The target was a FeoA domain protein from Pseudoramibacter.

Target sequence: MWCFAAPSDAARCQIKRRSAHEKWKEEREEDMPLSLADLNTEYQIKFIRGKDEVIKHMNDLGFVLGATVKPIQKLGGNLIVQIKESRVAIDKSMADKIIV

Starting nanobody, numbered sequentially along its chain: QVQLQESGGGLVQAGGSLRLSCAASGRTSSIDSMGWFRQAPGKEREFVAAVIWSSGSTYYADSVKGRFTISRDNAKNTVFLQMNSLKPEDTAVYYCAGSRYVVGNFSPELVDYWGKGTQVTVSS

This is the structural model for those sequences.
């Protein structure tokens, strides 16, 4: 919250609000499904849930452990993900299984 | 802009075979997946088969697995659908589809380019 008495005095309130906000963000270390990840942010795949056939399917699409992925947009029931030079479309069920 | 042109449809007896072709022209470098959909009268357009351009990986609807084969000619931006052991239930207009995305099991909202369709009729 910004609390300056002059035109710039809101900084104290904003600094406190920003500091708490930044602390909260810095303390988030939990595994996260790609379906909940922020758009236009790069992540690395930690692991993929599912039976062997599901994992093979995702590997065929380019989702491999340690790969860098960037969610670009949601389109209907699909998530568009940038992987290297390709844009890959996966549904929410698949995106839920990819942990970053 | 991309144009998709289907060919090879027609009338065939149950148990017979037919081969569909789809030629892509124009700015085909924007296509990362191609496939086939079909629409029977009074039904929704449904996914049939797809191929991912870069990897060659193929995907099929459960209703056609083991009977249909999708393939491609890399040099000519053409995909084929070999349809064997045809059933009356396969009667539909078959549409070629192209997507800018790498997609296995397509949904229609991911399709960027549709062909005009070719009629396949399977008689008893």
């Amino acid at each position: 919250m910004w609390c300056f008495a002059a035109p710039s005095d809101a900084a104290r309130c904003q600094i406190k609000r920003r500091s708490a906000h930044e602390k909260w963000k810095e303390e988030r270390e939990e595994d996260m499904p790609l379906s909940l990840a922020d758009l236009n942010t790069e992540y690395q795949i930690k692991f993929i849930r599912g039976k062997d056939e599901v994992i093979k399917h995702m590997n065929d699409l380019g989702f491999v452990l340690g790969a860098t992925v960037k969610p670009i947009q949601k389109l209907g029931g699909n998530l568009i993900v940038q992987i290297k030079e390709s844009r890959v479309a996966i549904d929410k069920s698949m995106a839920d299984k990819i942990i970053v | 802009q991309v144009q998709l042109q289907e060919s090879g449809g027609g009338l065939v007896q149950a148990g017979g075979s037919l081969r569909l072709s789809c030629a892509a022209s124009g700015r085909t470098s924007s296509i990362d997946s191609m496939g086939w959909f079909r629409q029977a009268p009074g039904k929704e357009r449904e996914f049939v088969a797809a191929v991912i351009w870069s990897s060659g990986s193929t995907y099929y609807a459960d209703s056609v697995k083991g009977r249909f084969t999708i393939s491609r000619d890399n040099a000519k931006n053409t995909v084929f659908l070999q349809m064997n052991s045809l059933k009356p239930e396969d009667t539909a207009v078959y549409y070629c589809a192209g997507s800018r995305y790498v997609v296995g099991n397509f949904s229609p909202e991911l399709v960027d380019y549709w062909g005009k369709g070719t009629q396949v009729t399977v008689s008893s």

All structures and changes in binding described here were predicted by a computational model, and none was measured.

The first round placed phenylalanine in place of Tyr101 and glutamate in place of Leu110, both in the nanobody's CDR3. Tyr101 had packed against target Leu75, Ile80, Arg87 and Ala89, and Leu110 against target Asn78 and Ala89. The modelled interface deteriorated sharply, and the starting sequence remained the working design. No reliable pose emerged. Charge on a largely nonpolar surface was a plausible cause, although the edits could not be separated.

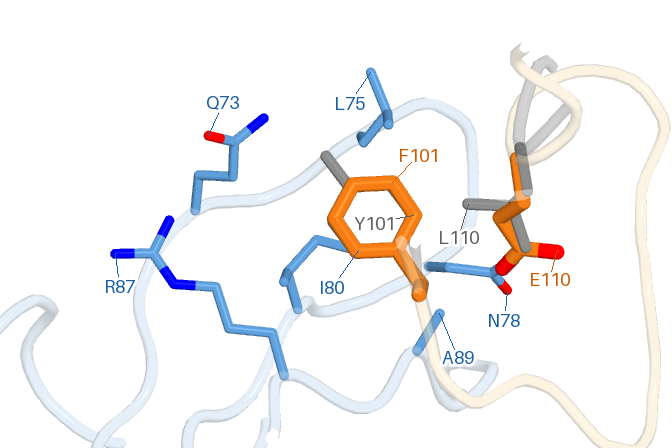
Phenylalanine at 101 and glutamate at 110 with target Leu75, Asn78, Ile80, Arg87 and Ala89; old side chains are gray, new ones orange and target residues blue. Only one of the repeated predictions is pictured each time, with dashes for its possible hydrogen bonds; the text follows the consensus of the predictions, so the two can differ.

Next came asparagine in place of Tyr59, in CDR2, and serine in place of Leu110. The tyrosine had packed on target His57 and hydrogen-bonded to it, while the leucine covered target Asn78 and Ala89. A large deterioration followed. The model could not place this variant with confidence, perhaps because small polar residues offered too little packing surface.

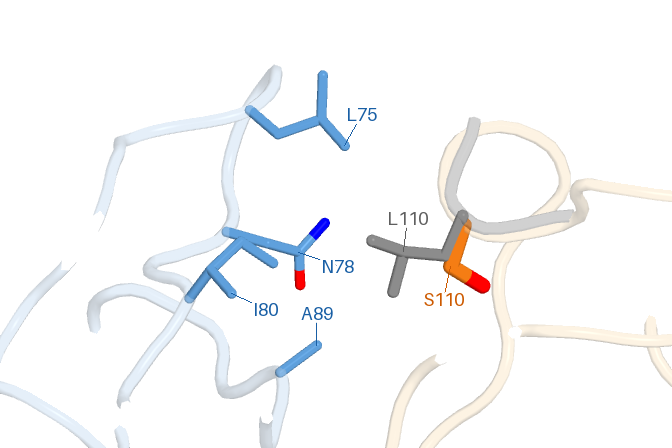
Serine at 110, overlaid on the earlier pose, with target Leu75, Asn78, Ile80 and Ala89.

Round three introduced histidine in place of Ser57, a CDR2 residue that grazed target Asp60, and tyrosine in place of Val103, which rested on target Ala89 from CDR3. The modelled interface deteriorated greatly. The pose became uncertain, and either larger ring may have caused crowding.

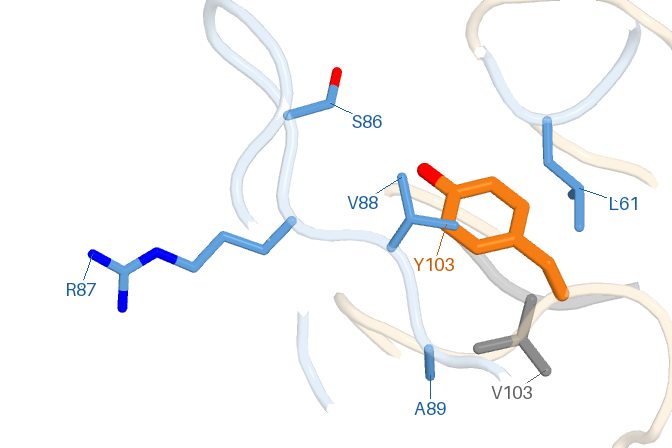
Tyrosine at 103, overlaid on the earlier pose, with target Leu61 and Ser86 to Ala89.

The fourth round tested tyrosine in place of Gly104, a CDR3 residue in slight contact with target Leu61. The modelled interface was essentially unchanged, and the edit was not kept. The ring packed against target His57, Leu61, Ile90 and Met94 and hydrogen-bonded to the backbone of target Asp91. However, the nanobody's Glu109 lost its hydrogen bond to target Asn78, which may have offset the gain.

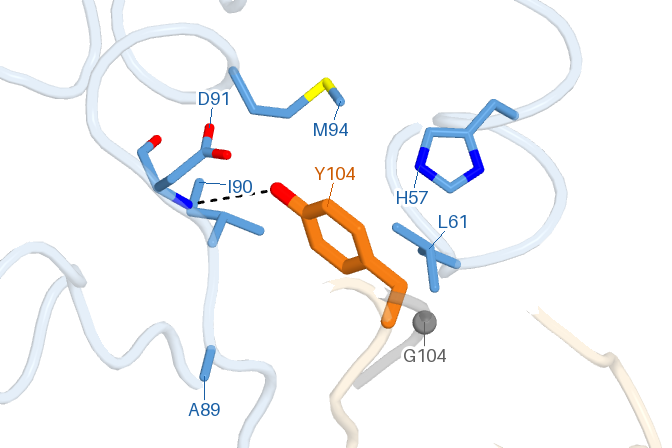
Tyrosine at 104 with target His57, Leu61, Ala89, Ile90, Asp91 and Met94.

In round five, CDR3 received phenylalanine in place of Val102. The valine had packed on target Val88 while its backbone hydrogen-bonded to the backbones of target Arg87 and Ala89, as paired strands do. This edit made the modelled interface deteriorate severely, leaving no dependable pose. A bulky ring probably prevented the close approach that such pairing requires.

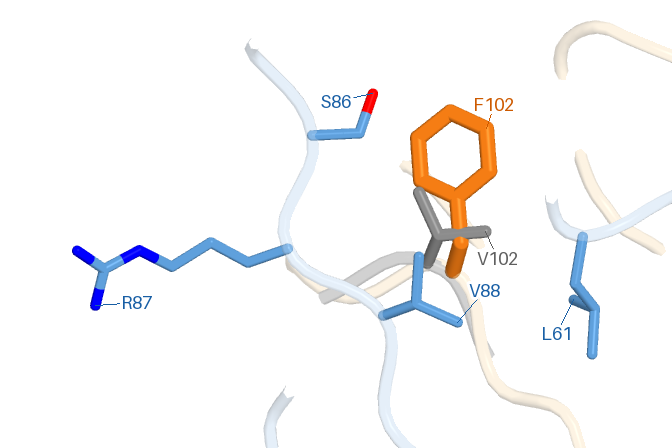
Phenylalanine at 102 with target Leu61, Ser86, Arg87 and Val88.

The sixth round combined phenylalanine in place of Tyr101 with tyrosine in place of Val103. Both original residues touched target Ala89, and Tyr101 also met target Leu75, Ile80 and Arg87. The deterioration was large, and the pose could not be established. The missing hydroxyl or the added bulk might have been responsible, but neither edit was tested alone.

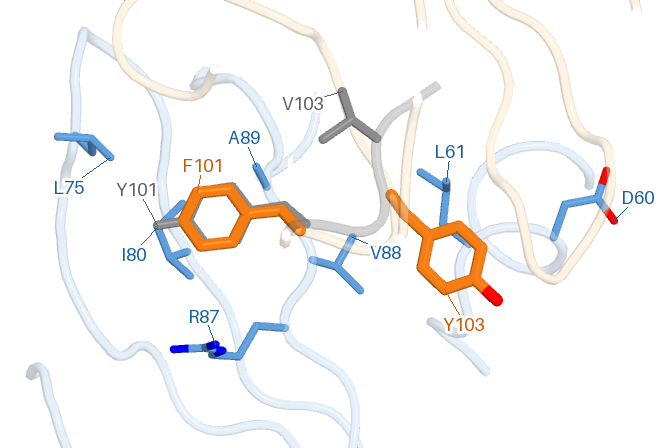
Phenylalanine at 101 and tyrosine at 103 with target Asp60, Leu61, Leu75, Ile80 and Arg87 to Ala89.

Round seven isolated glutamate in place of Leu110, the nanobody residue lying against target Asn78 and Ala89. The modelled interface deteriorated steeply, with no trustworthy pose. This edit was therefore sufficient to account for the first round's result, probably because it exchanged hydrophobic packing for a charge that is costly to bury.

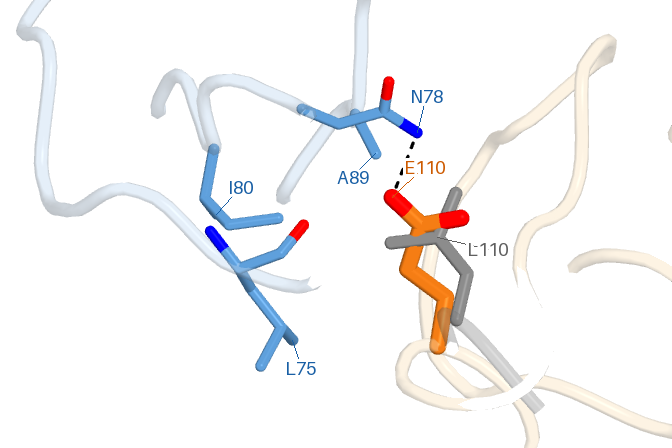
Glutamate at 110 with target Leu75, Asn78, Ile80 and Ala89.

The eighth round brought valine in place of Ile52, in CDR2, and threonine in place of Ser99, in CDR3. Ile52 had only brushed target Leu61, and Ser99 had no consistent contact. The modelled interface improved, and this variant became the working design. Neither new residue touched the target steadily, but the nanobody's Tyr59 now packed on target Leu61. The loops may have settled differently, though neither edit could be credited alone.

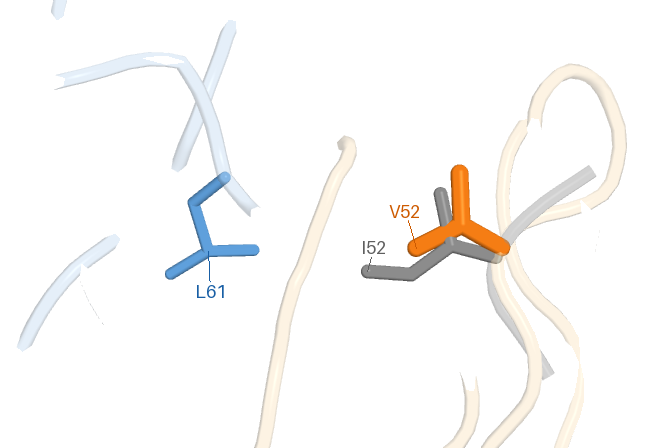
Valine at 52 with target Leu61.

Round nine paired aspartate in place of Tyr59 with isoleucine in place of Val103. In the working design, Tyr59 packed on target His57 and Leu61, and Val103 lightly touched target Leu61 and Ala89. The result was a marked deterioration of the modelled interface. Isoleucine kept the light contacts, and the nanobody's Gly104 gained a backbone hydrogen bond with target Ala89, but aspartate lost steady contact. The absent ring, or charge near target Asp60, seemed the likelier cause.

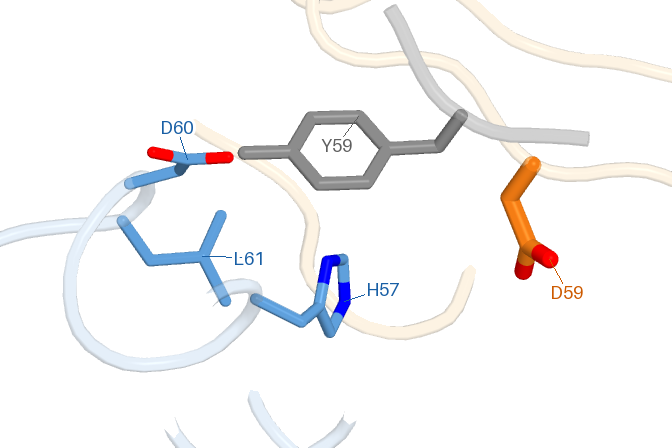
Aspartate at 59 with target His57, Asp60 and Leu61.

Phenylalanine in place of Val102 returned in round ten, on the updated working design, where valine still packed on target Val88 and paired with the backbone of target Arg87 and Ala89. The modelled interface deteriorated heavily. Once more no pose was convincing, which supported a size limit at this position.

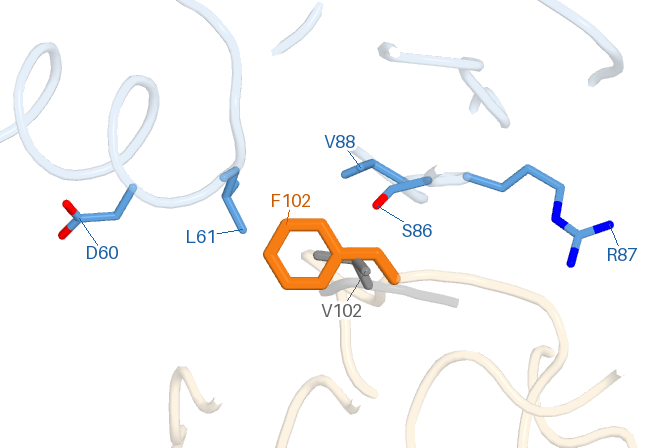
Phenylalanine at 102 with target Asp60, Leu61 and Ser86 to Val88.

The eleventh round gave CDR3 glutamine in place of Arg100 and aspartate in place of Glu109. Arg100 had no stable contact, whereas Glu109 hydrogen-bonded to target Asn78 and the backbone of target Gly77. The modelled interface deteriorated, though less drastically than in the previous round. Glutamine skimmed target Arg87, while aspartate made no steady contact. Being a carbon shorter, it probably could not reach the target loop, although the glutamine may also have contributed.

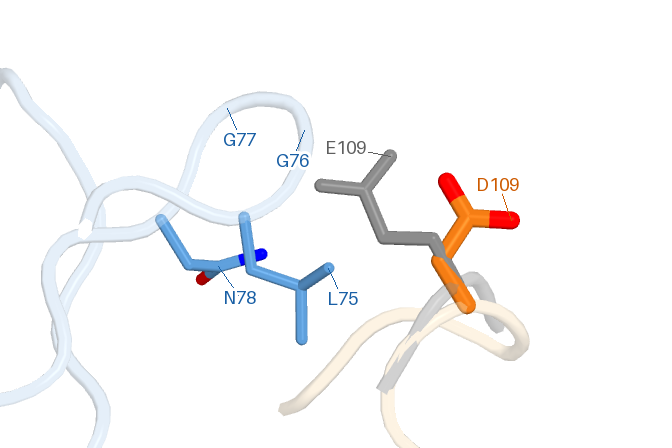
Aspartate at 109 with target Leu75, Gly76, Gly77 and Asn78.

Round twelve examined phenylalanine in place of Tyr59, whose ring lay against target His57 and Leu61. The modelled interface improved greatly, and the edit entered the working design. Phenylalanine retained that packing and extended it to target Asp60. Without a hydroxyl to accommodate, the ring could presumably sit closer to the target helix, supplying nonpolar surface that asparagine and aspartate had lacked.

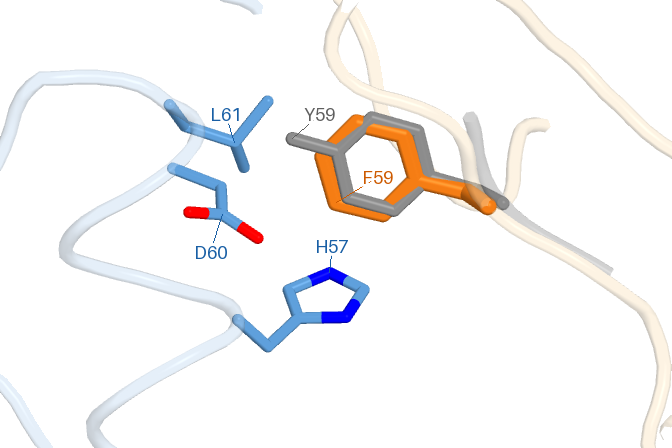
Phenylalanine at 59 with target His57, Asp60 and Leu61.

In round thirteen the edit was tryptophan in place of Glu109, the nanobody's hydrogen-bonding partner for target Gly77 and Asn78. A pronounced deterioration of the modelled interface resulted. Tryptophan packed on target Leu75 and Gly76 but formed none of the former bonds. Together with the aspartate result, this suggested that the loop needed a hydrogen-bond acceptor of sufficient reach.

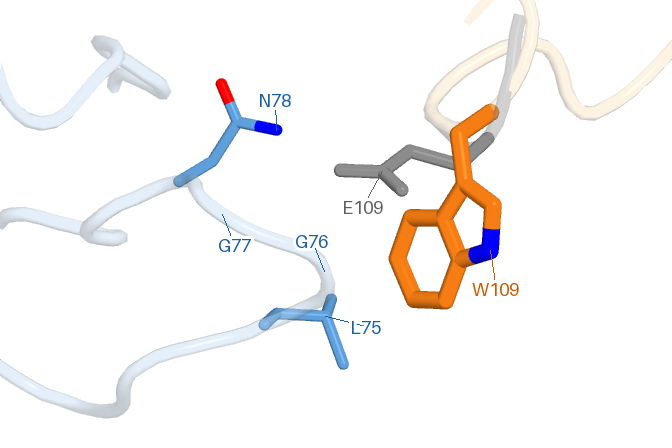
Tryptophan at 109 with target Leu75, Gly76, Gly77 and Asn78.

Round fourteen put threonine in place of Gly104, which by then grazed target His57 and Leu61. The modelled interface deteriorated substantially. Threonine packed on both, but the nanobody's Phe59 lost target Asp60 and Leu61, and its Tyr101 lost target Ala89. As with tyrosine earlier, a side chain here seemed to gain contacts at the expense of others.

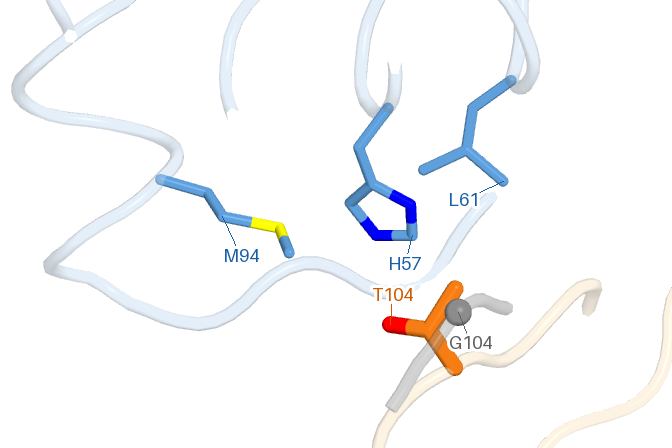
Threonine at 104 with target His57, Leu61 and Met94.

The fifteenth round joined tyrosine in place of Gly104 to glutamate in place of Pro108, also in CDR3. The glycine lay lightly against target His57 and Leu61, and the proline had no lasting contact. Here the modelled interface deteriorated strongly. Tyrosine packed on target His57, Leu61 and Met94, and glutamate found no steady partner. The nanobody's Ser107 gained a hydrogen bond to target Asn78, but its Phe59 lost target Asp60. Either competition with Phe59 or the loss of proline's rigidity could have mattered.

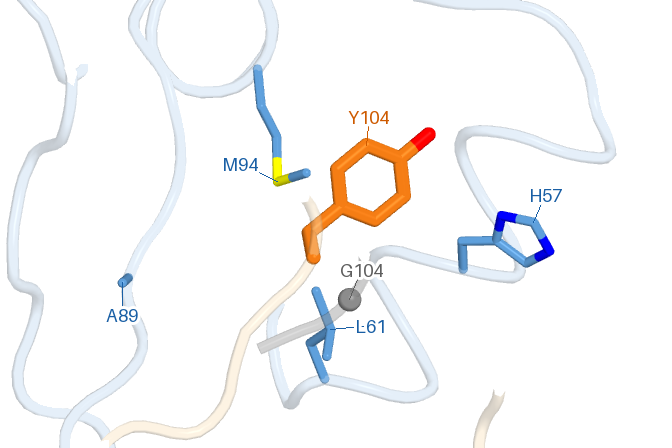
Tyrosine at 104 with target His57, Leu61, Ala89 and Met94.

Round sixteen tried tryptophan in place of Leu110, which still packed on target Asn78 and Ala89. The modelled interface deteriorated by a wide margin, and no pose could be assigned confidently. Hydrophobic character alone was apparently insufficient, and the large ring probably did not fit.

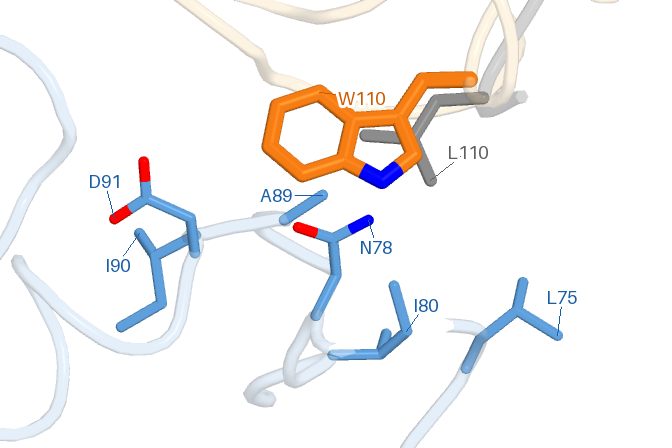
Tryptophan at 110 with target Leu75, Asn78, Ile80 and Ala89 to Asp91.

The best design was thus the one from round twelve, carrying Val52, Phe59 and Thr99. Its interface was confidently predicted and greatly improved over that of the start.

Final nanobody: QVQLQESGGGLVQAGGSLRLSCAASGRTSSIDSMGWFRQAPGKEREFVAAVVWSSGSTFYADSVKGRFTISRDNAKNTVFLQMNSLKPEDTAVYYCAGTRYVVGNFSPELVDYWGKGTQVTVSS

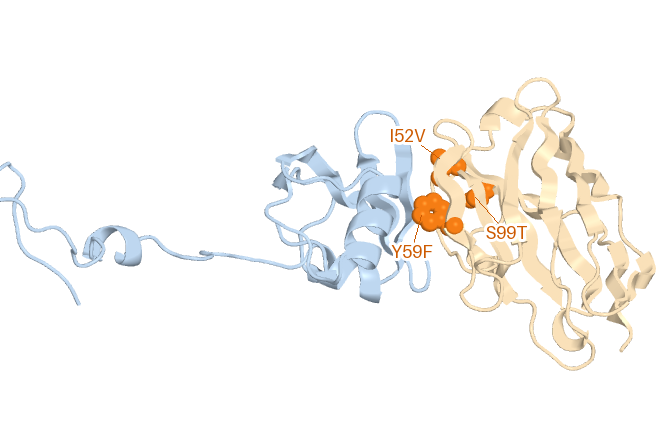
The whole final complex, with the target pale blue, the nanobody pale orange and the side chains that differ from the start as orange spheres.

The predictions favored a binder with phenylalanine at 59 against target His57, Asp60 and Leu61, and a CDR3 fitted closely to the target's strands. Within that loop, Tyr101 covered target Leu75, Ile80, Arg87 and Ala89, while a compact valine at 102 packed on target Val88 and paired with the backbone on either side. Position 109 suited glutamate, long enough to hydrogen-bond to target Gly77 and Asn78, and position 110 suited a medium-sized hydrophobic leucine over target Asn78 and Ala89. Valine at 52 and threonine at 99 helped as a pair, apparently indirectly. The predictions disfavored bulky rings at 102, 109 and 110, charge at 110 and, less certainly, small polar residues at 59 and 110 or shortening at 109. They also favored leaving glycine at 104, where added contacts never improved the modelled interface.